The target is a DUF86 domain-containing protein.

Target sequence: MKNQDIFLIDILDSLEKIEFYAEKGKDSFFQSSLIQDGIIRNLEIIGEATNRLDPSFHSLYPEIDWRGLISLRNILIHQYHRVDLNLIWSFVLKDIPELKEKIQVIHDKQRSSMH

Starting nanobody, numbered sequentially along the chain: QVQLQESGGGLVQAGGSLRLSCAAAGRSALIFVMGWFRQAPGKEREFVGTMRWLVGSTYYADSVKGRFIISRDNAKNTVYLQMNSLKPEDTAVYYCAASVDELRSPSEADYWGQGTQVTVSS

The predicted pose of the binder on its target:
């Protein structure tokens, strides 16, 4: 079992949780600190798992801004009081579904190349 | 404070190709969108295409769809506009723009480049 695969699974799990928390829509997101915290925590988990992937793995899949995901986690941990929730919601709505699709493709490729 | 610098403009014959570059110095690590607008003489600045930076999702104006391709180099914080099958009506000053959220109209841009001239001769 490859160490990279474990971190990809962690990313996929967190992406699914974000989509689940977001499914009640924009109004529920802005009205519920529980939903907000759940989404933000899983964005942090994604950045942490991304940081544990090898730099060579990042280079193999340049279609994803891996450094951006790590930087987002760092902002959320250190400056979350200043993060605009409208930007978080826009990211969840517009970027998370495609990120999940691309990570799933990458994960499938890693499984196909296993011995 | 994002600073945008375009390059790659010039004179090209109809049917030709040209590749524009836009380097983004000081790009924010928050959610980020980059794209291209253009302004022909006597006309308003119009949308050409945009890319969401994280995964590279693109959207294009109908007038350029299929002919123009936006791409990026994450290591250089640079977005590209590959312009193929150029027509005289593509003649304009091309502007790179960036936004923290949406970028479909000029009013949504948070940052602008200085512009680069593209001239397509018949």
């Amino acid at each position: 079992m490859k160490n990279q695969d474990i971190f990809l699974i962690d990313i996929l799990d967190s992406l699914e949780k974000i989509e689940f928390y977001a499914e009640k829509g924009k109004d529920s997101f802005f009205q519920s600190s529980l939903i907000q915290d759940g989404i933000i925590r899983n964005l942090e988990i994604i950045g942490e798992a991304t940081n544990r992937l090898d730099p060579s793995f990042h280079s193999l899949y340049p279609e994803i801004d891996w450094r951006g995901l790590i930087s987002l986690r760092n902002i959320l941990i250190h400056q979350y009081h200043r993060v605009d929730l409208n930007l978080i919601w826009s990211f969840v709505l517009k970027d998370i579904p495609e990120l999940k699709e691309k990570i799933q493709v990458i994960h499938d490729k890693q499984r196909s190349s296993m011995h | 404070q994002v600073q945008l610098q375009e390059s790659g403009g010039g004179l090209v014959q109809a049917g030709g190709s040209l590749r524009l570059s836009c380097a983004a110095a000081g790009r924010s690590a928050l959610i980020f969108v980059m794209g291209w607008f253009r302004q022909a003489p006597g006309k308003e600045r119009e949308f050409v295409g945009t890319m969401r930076w994280l995964v590279g999702s693109t959207y294009y104006a109908d007038s350029v769809k299929g002919r123009f391709i936006i791409s990026r180099d994450n290591a250089k914080n640079t977005v590209y506009l590959q312009m193929n099958s150029l027509k005289p009506e593509d003649t304009a000053v091309y502007y790179c723009a960036a936004s923290v959220d949406e970028l479909r109209s000029p009013s949504e841009a948070d940052y602008w480049g200085q512009g680069t001239q593209v001239t397509v001769s018949s």

All structures and binding effects described here come from computation, not experiment.

## Trial 1

R52N/L54I/V100L/D101Y is predicted to bind far more weakly than its parent, the starting nanobody. In the parent's CDR2, R52 forms a salt bridge with target D95, while L54 rests against target D65, L69 and F91. In CDR3, V100 touches target L87 and D101 pairs with target K94. The variant cannot be placed reliably on the target, and the loss cannot be assigned to any one mutation.

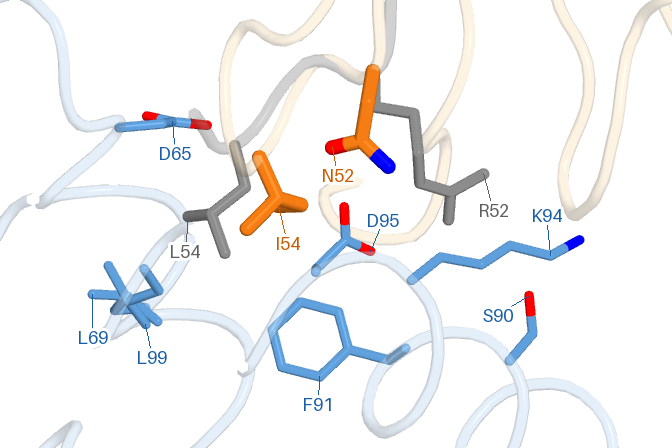
L54I and R52N overlaid on the parent's pose near target L69, F91 and D95, with old side chains gray, new ones orange and target residues blue. Dashes in these pictures mark polar contacts in a single prediction; the text goes by what most predictions agree on, which may be fewer bonds.

## Trial 2

With I31V/R52F, predicted affinity falls. Valine shortens a CDR1 side chain that meets target L87 and F91, and phenylalanine cannot reproduce the salt bridge to target D95. Either change could be costly, but there is no dependable model of the new contacts.

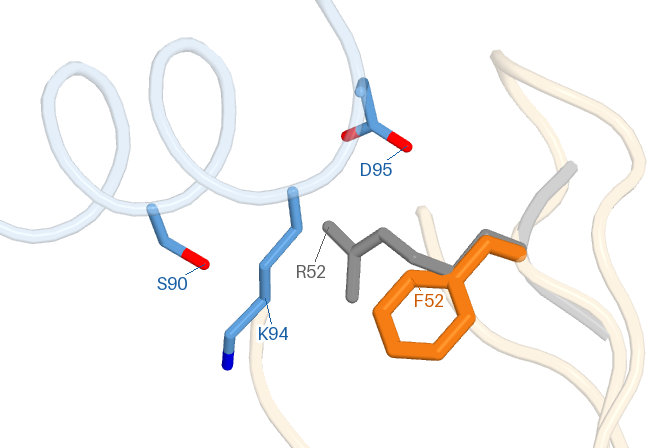
R52F overlaid on the parent's pose near target S90, K94 and D95.

## Trial 3

I31V/L54G/V100L/E102H is computed to be strongly unfavorable. Glycine removes the side chain lying against target L69 and F91, and histidine gives up the negative charge paired with target K94. The other mutations alter neighbors of target L87. Lost packing and charge pairing are plausible causes, although the binding mode is uncertain.

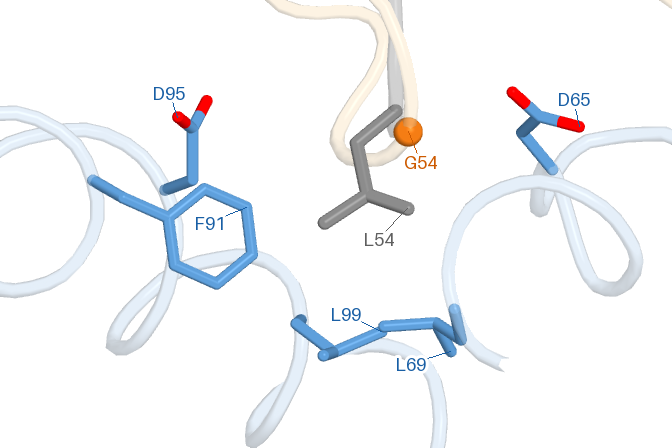
L54G overlaid on the parent's pose near target D65, L69 and F91.

## Trial 4

For R52F/S57T, predicted affinity is lower. Threonine retains a hydroxyl like the one S57 uses to hydrogen-bond with target E98, whereas phenylalanine removes the charge facing target D95. Suspicion therefore falls on R52F, though it is not tested alone and no reliable complex emerges.

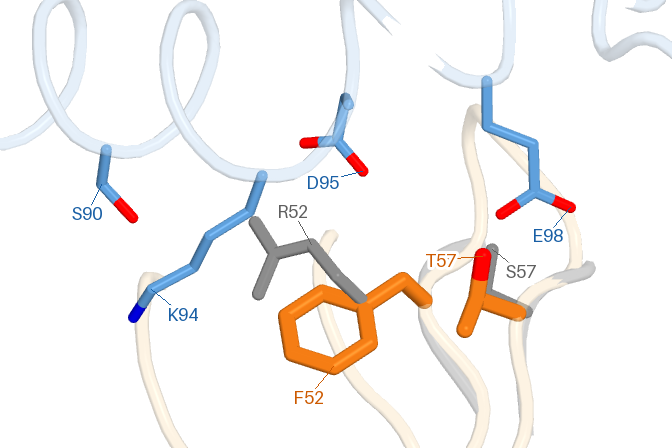
R52F and S57T overlaid on the parent's pose near target K94, D95 and E98.

## Trial 5

D101I/R104T, in CDR3, is predicted to bind more tightly and becomes the parent. D101 makes a hydrogen bond to target S90 and a salt bridge to target K94; isoleucine trades these for packing against target N86 and L87. Position 104 has no lasting contact in either form.

Nearby packing also shifts: binder F32 replaces I31 against target F91, and binder L54 gains target G68. Nonpolar contact around target L87 may be worth more than the polar bonds it replaces, although R104T could contribute indirectly.

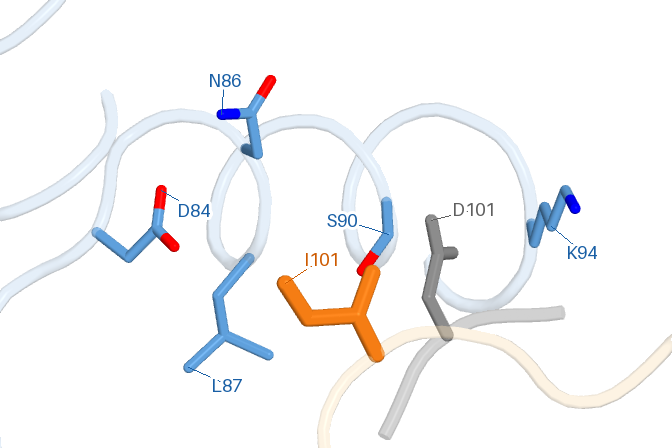
D101I with target N86, L87, S90 and K94.

## Trial 6

Predicted affinity rises sharply with L30M/S57L, and both mutations are kept. In CDR1, methionine preserves leucine's contact with target I75. In CDR2, position 57 exchanges a hydrogen bond to target E98 for packing against that same residue. Flexible methionine may fit better, or leucine may cover the glutamate's aliphatic stem; the trial does not separate these possibilities.

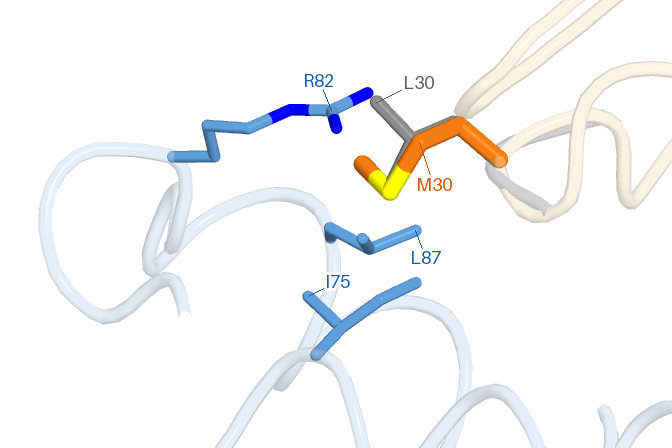
L30M with target I75, R82 and L87.

## Trial 7

G56L/I101F is predicted to destabilize the complex severely. In the parent, G56 only grazes target E63, and I101 sits against target N86 and L87. The variant has no trustworthy pose, but leucine might strain the CDR2 loop, or the aromatic ring might crowd the isoleucine's site.

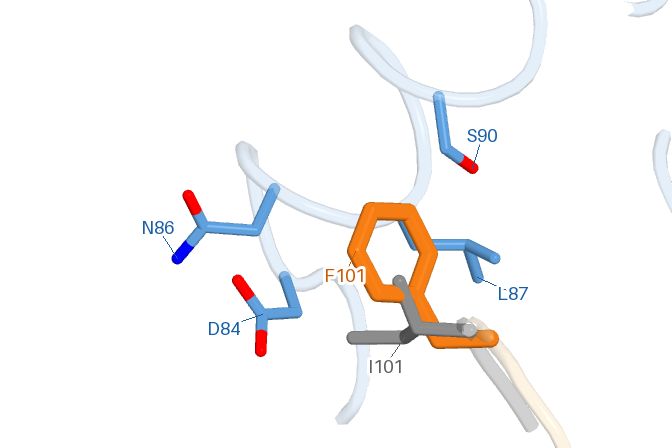
I101F overlaid on the parent's pose near target N86, L87 and S90.

## Trial 8

M30I/I101P is predicted to bind more weakly. I30 keeps target I75 and adds L72. P101 leaves target N86, retains L87 and gains packing and a backbone hydrogen bond with target S90, which also bonds to binder E102. These contacts do not explain the decline.

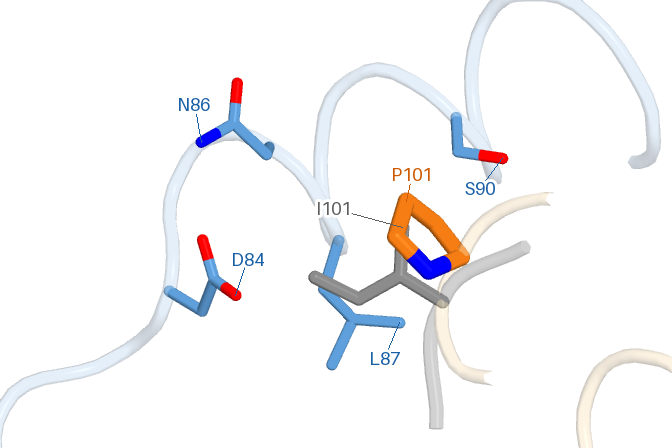
I101P with target N86, L87 and S90.

## Trial 9

With F32I/V55A, predicted affinity is much lower. I32 still meets target L87 and F91. A55 still meets target E98 and L99, but trades packing on target K102 for a backbone hydrogen bond. Binder V100 also loses target L87. Since most partners persist, the smaller side chains probably fill their sites less completely.

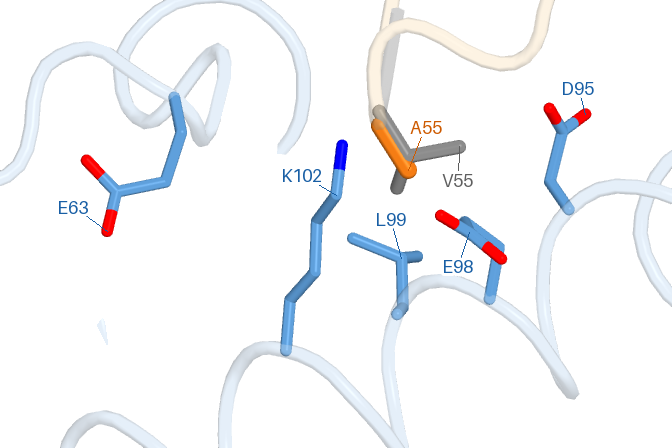
V55A with target E98, L99 and K102.

## Trial 10

F32Y/W53R leaves predicted affinity about the same and is not adopted. Tyrosine maintains aromatic packing on target L87 and F91, while arginine replaces tryptophan's packing on target D65 with a salt bridge. Framework N74 gains contact with target D65, but N74 and N77 lose hydrogen bonds to target P62 and R67, respectively. Gains and losses may cancel.

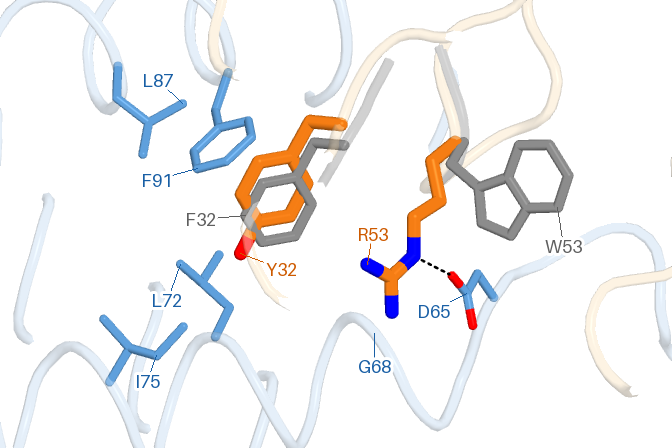
F32Y and W53R with target D65, L87 and F91.

## Trial 11

A29D/V100A is computed to be favorable and becomes the parent. Where A29 only brushes target I75, the longer aspartate lies against both S71 and I75. Alanine at 100 largely withdraws from target L87. The added CDR1 contact may outweigh that loss, especially as binder F32 and I101 also cover this leucine.

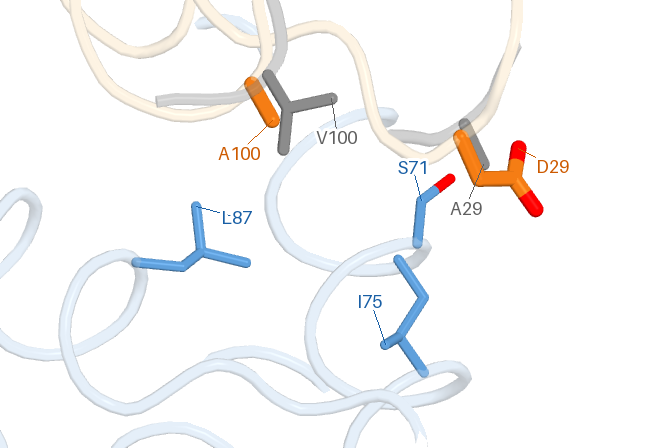
A29D and V100A with target S71, I75 and L87.

## Trial 12

G56S/S105R is computed to be roughly neutral, so the parent stays. Unlike glycine, S56 touches target E63 and hydrogen-bonds to its backbone; position 105 remains without a stable partner. Framework hydrogen bonds rearrange around target P62 and D65, and binder V55 loses its packing on target K102, perhaps offsetting the new bond.

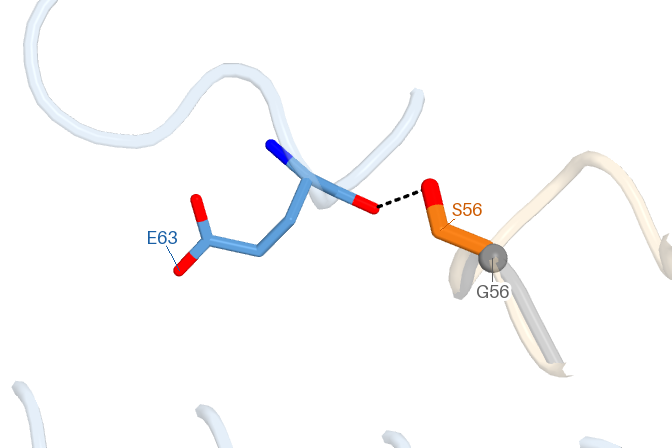
G56S beside target E63.

## Trial 13

Predicted affinity falls steeply with D29L/M30F. Both parent residues lie against target I75, and D29 also meets target S71. Two bulkier side chains may overcrowd this helix surface, though the variant's placement is too uncertain to confirm it.

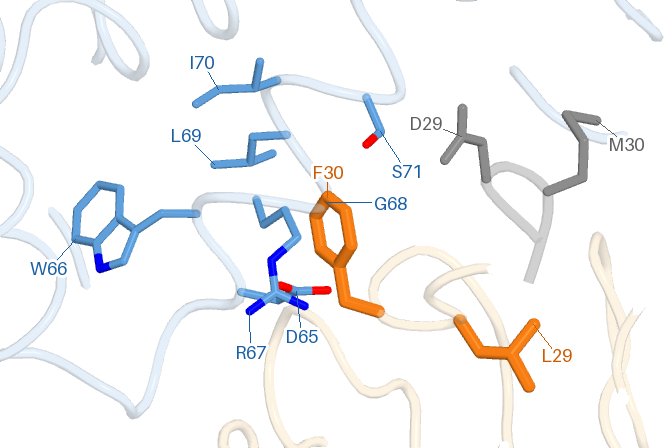
D29L and M30F overlaid on the parent's pose near target D65 through S71.

## Trial 14

D29L/L57Y is predicted to bind much more weakly. It puts a hydrophobic branch in place of the carboxylate near target S71, and a large ring in place of the leucine on target E98. No convincing complex results. D29L is common to this loss and the previous one, but each time an aromatic mutation accompanies it.

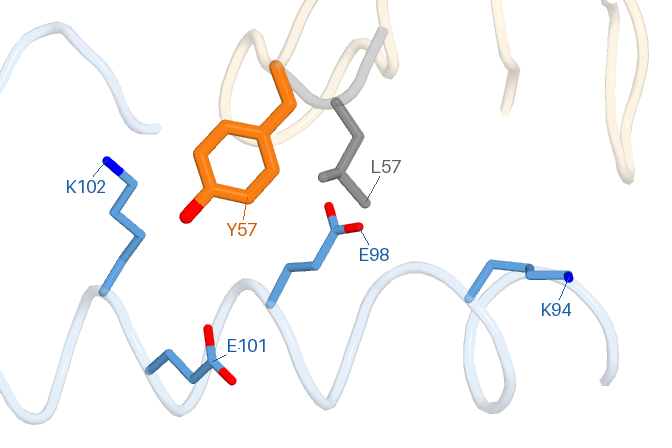
L57Y with target K94, E98 and K102.

## Trial 15

F32V/R52K is computed to be highly unfavorable. Valine removes the ring contacting target L87 and F91. Lysine keeps the positive charge but lacks arginine's broad guanidinium group, so it may not reproduce the bonds to target S90 and D95. Without a reliable pose, both explanations remain tentative.

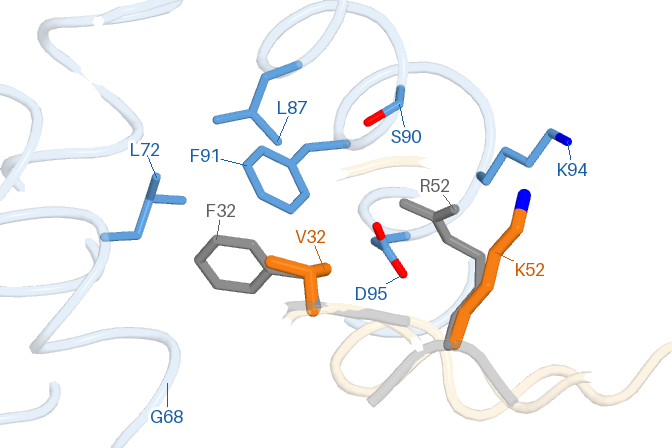
F32V and R52K overlaid on the parent's pose near target L87, F91 and D95.

## Trial 16

D29H/E102V is predicted to destabilize the complex. Histidine only skims target S71 and I75, where aspartate packs. Valine loses the salt bridge to target K94 and scarcely reaches it. Loosening at either site could account for the result.

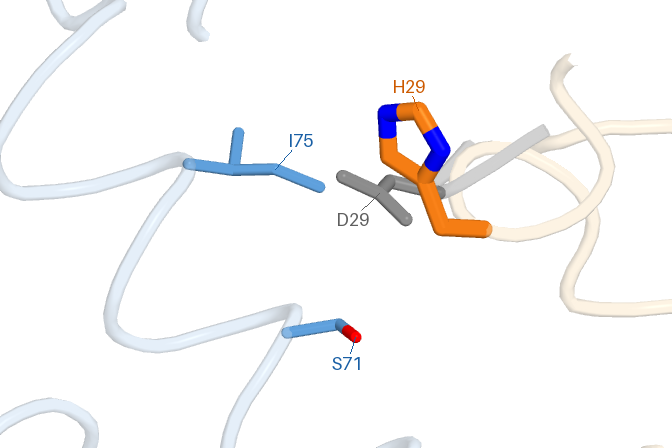
D29H with target S71 and I75.

## Trial 17

For G56F/L57F, predicted affinity is far lower. F56 gains only marginal contact with target P62 and E63, while F57 stays on target E98. Binder D29, W53 and V55 lose their packing on target I75, D65 and E98, respectively, suggesting that the added bulk disturbs how the nanobody seats.

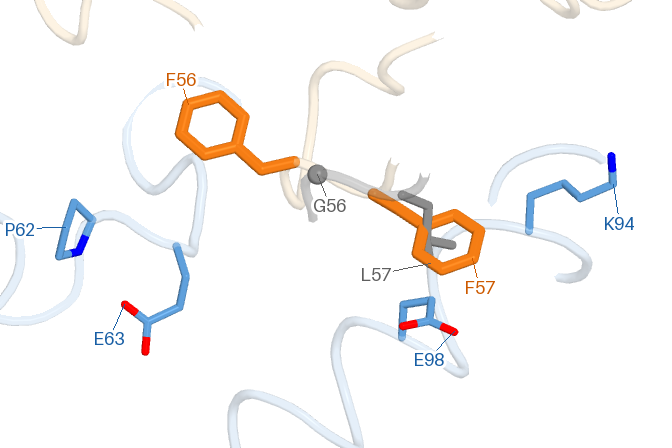
G56F and L57F with target P62, E63 and E98.

## Trial 18

S28T/G56S/S99A/S105R is predicted to stabilize the complex and is carried forward. S56 again gains a hydrogen bond to the backbone of target E63, with the same surrounding shifts as in trial 12. Positions 28, 99 and 105 have no persistent target contact before or after.

Because G56S/S105R alone is neutral in this same parent, the gain appears to require S28T, S99A or both. The contacts do not show why; an effect on loop shape is one possibility.

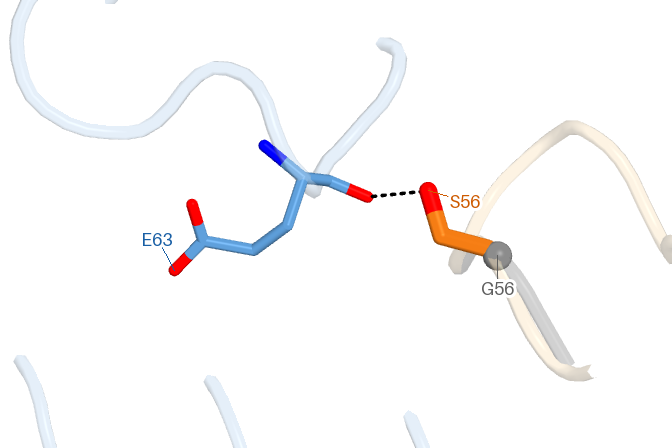
G56S next to target E63.

## Trial 19

With R52N/V55Y, predicted affinity falls greatly. Asparagine cannot keep the salt bridge to target D95, and tyrosine may be too large for valine's place against target E98 and L99. The variant's own contacts cannot be modelled with confidence.

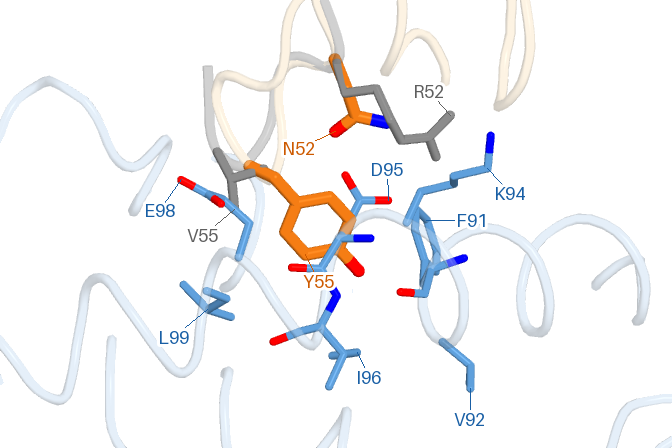
R52N and V55Y overlaid on the parent's pose near target D95, E98 and L99.

## The resulting design

The best design is that of trial 18, which is predicted to bind far more tightly than the starting nanobody. It carries S28T/A29D/L30M/G56S/S57L/S99A/V100A/D101I/R104T/S105R.

Final sequence: QVQLQESGGGLVQAGGSLRLSCAAAGRTDMIFVMGWFRQAPGKEREFVGTMRWLVSLTYYADSVKGRFIISRDNAKNTVYLQMNSLKPEDTAVYYCAAAAIELTRPSEADYWGQGTQVTVSS

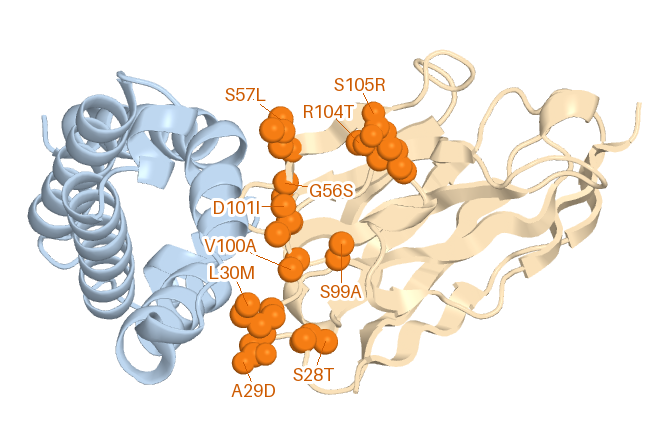
The final complex, with the target pale blue, the binder pale orange and side chains that differ from the start as orange spheres.

The predictions favor well-sized nonpolar side chains along the target's helices: binder M30 on I75, an aromatic residue at 32 on L87 and F91, L54 on G68, L69 and F91, V55 on E98 and L99, L57 on E98, and I101 on N86 and L87. Aspartate suits binder position 29, beside target I75.

They also favor keeping the salt bridges from binder R52 to target D95 and from binder E102 to target K94. The target loop from P62 to D65 is held by hydrogen bonds from the binder's L54 backbone, S56, R72 and N74, and either tryptophan or arginine at binder position 53 is tolerated beside it.

The predictions argue against replacing binder R52, shrinking positions 32, 54 or 55, or introducing aromatic rings at 30, 55, 56, 57 or 101. Because the mutations are tested in groups, each preference at a single position remains an inference.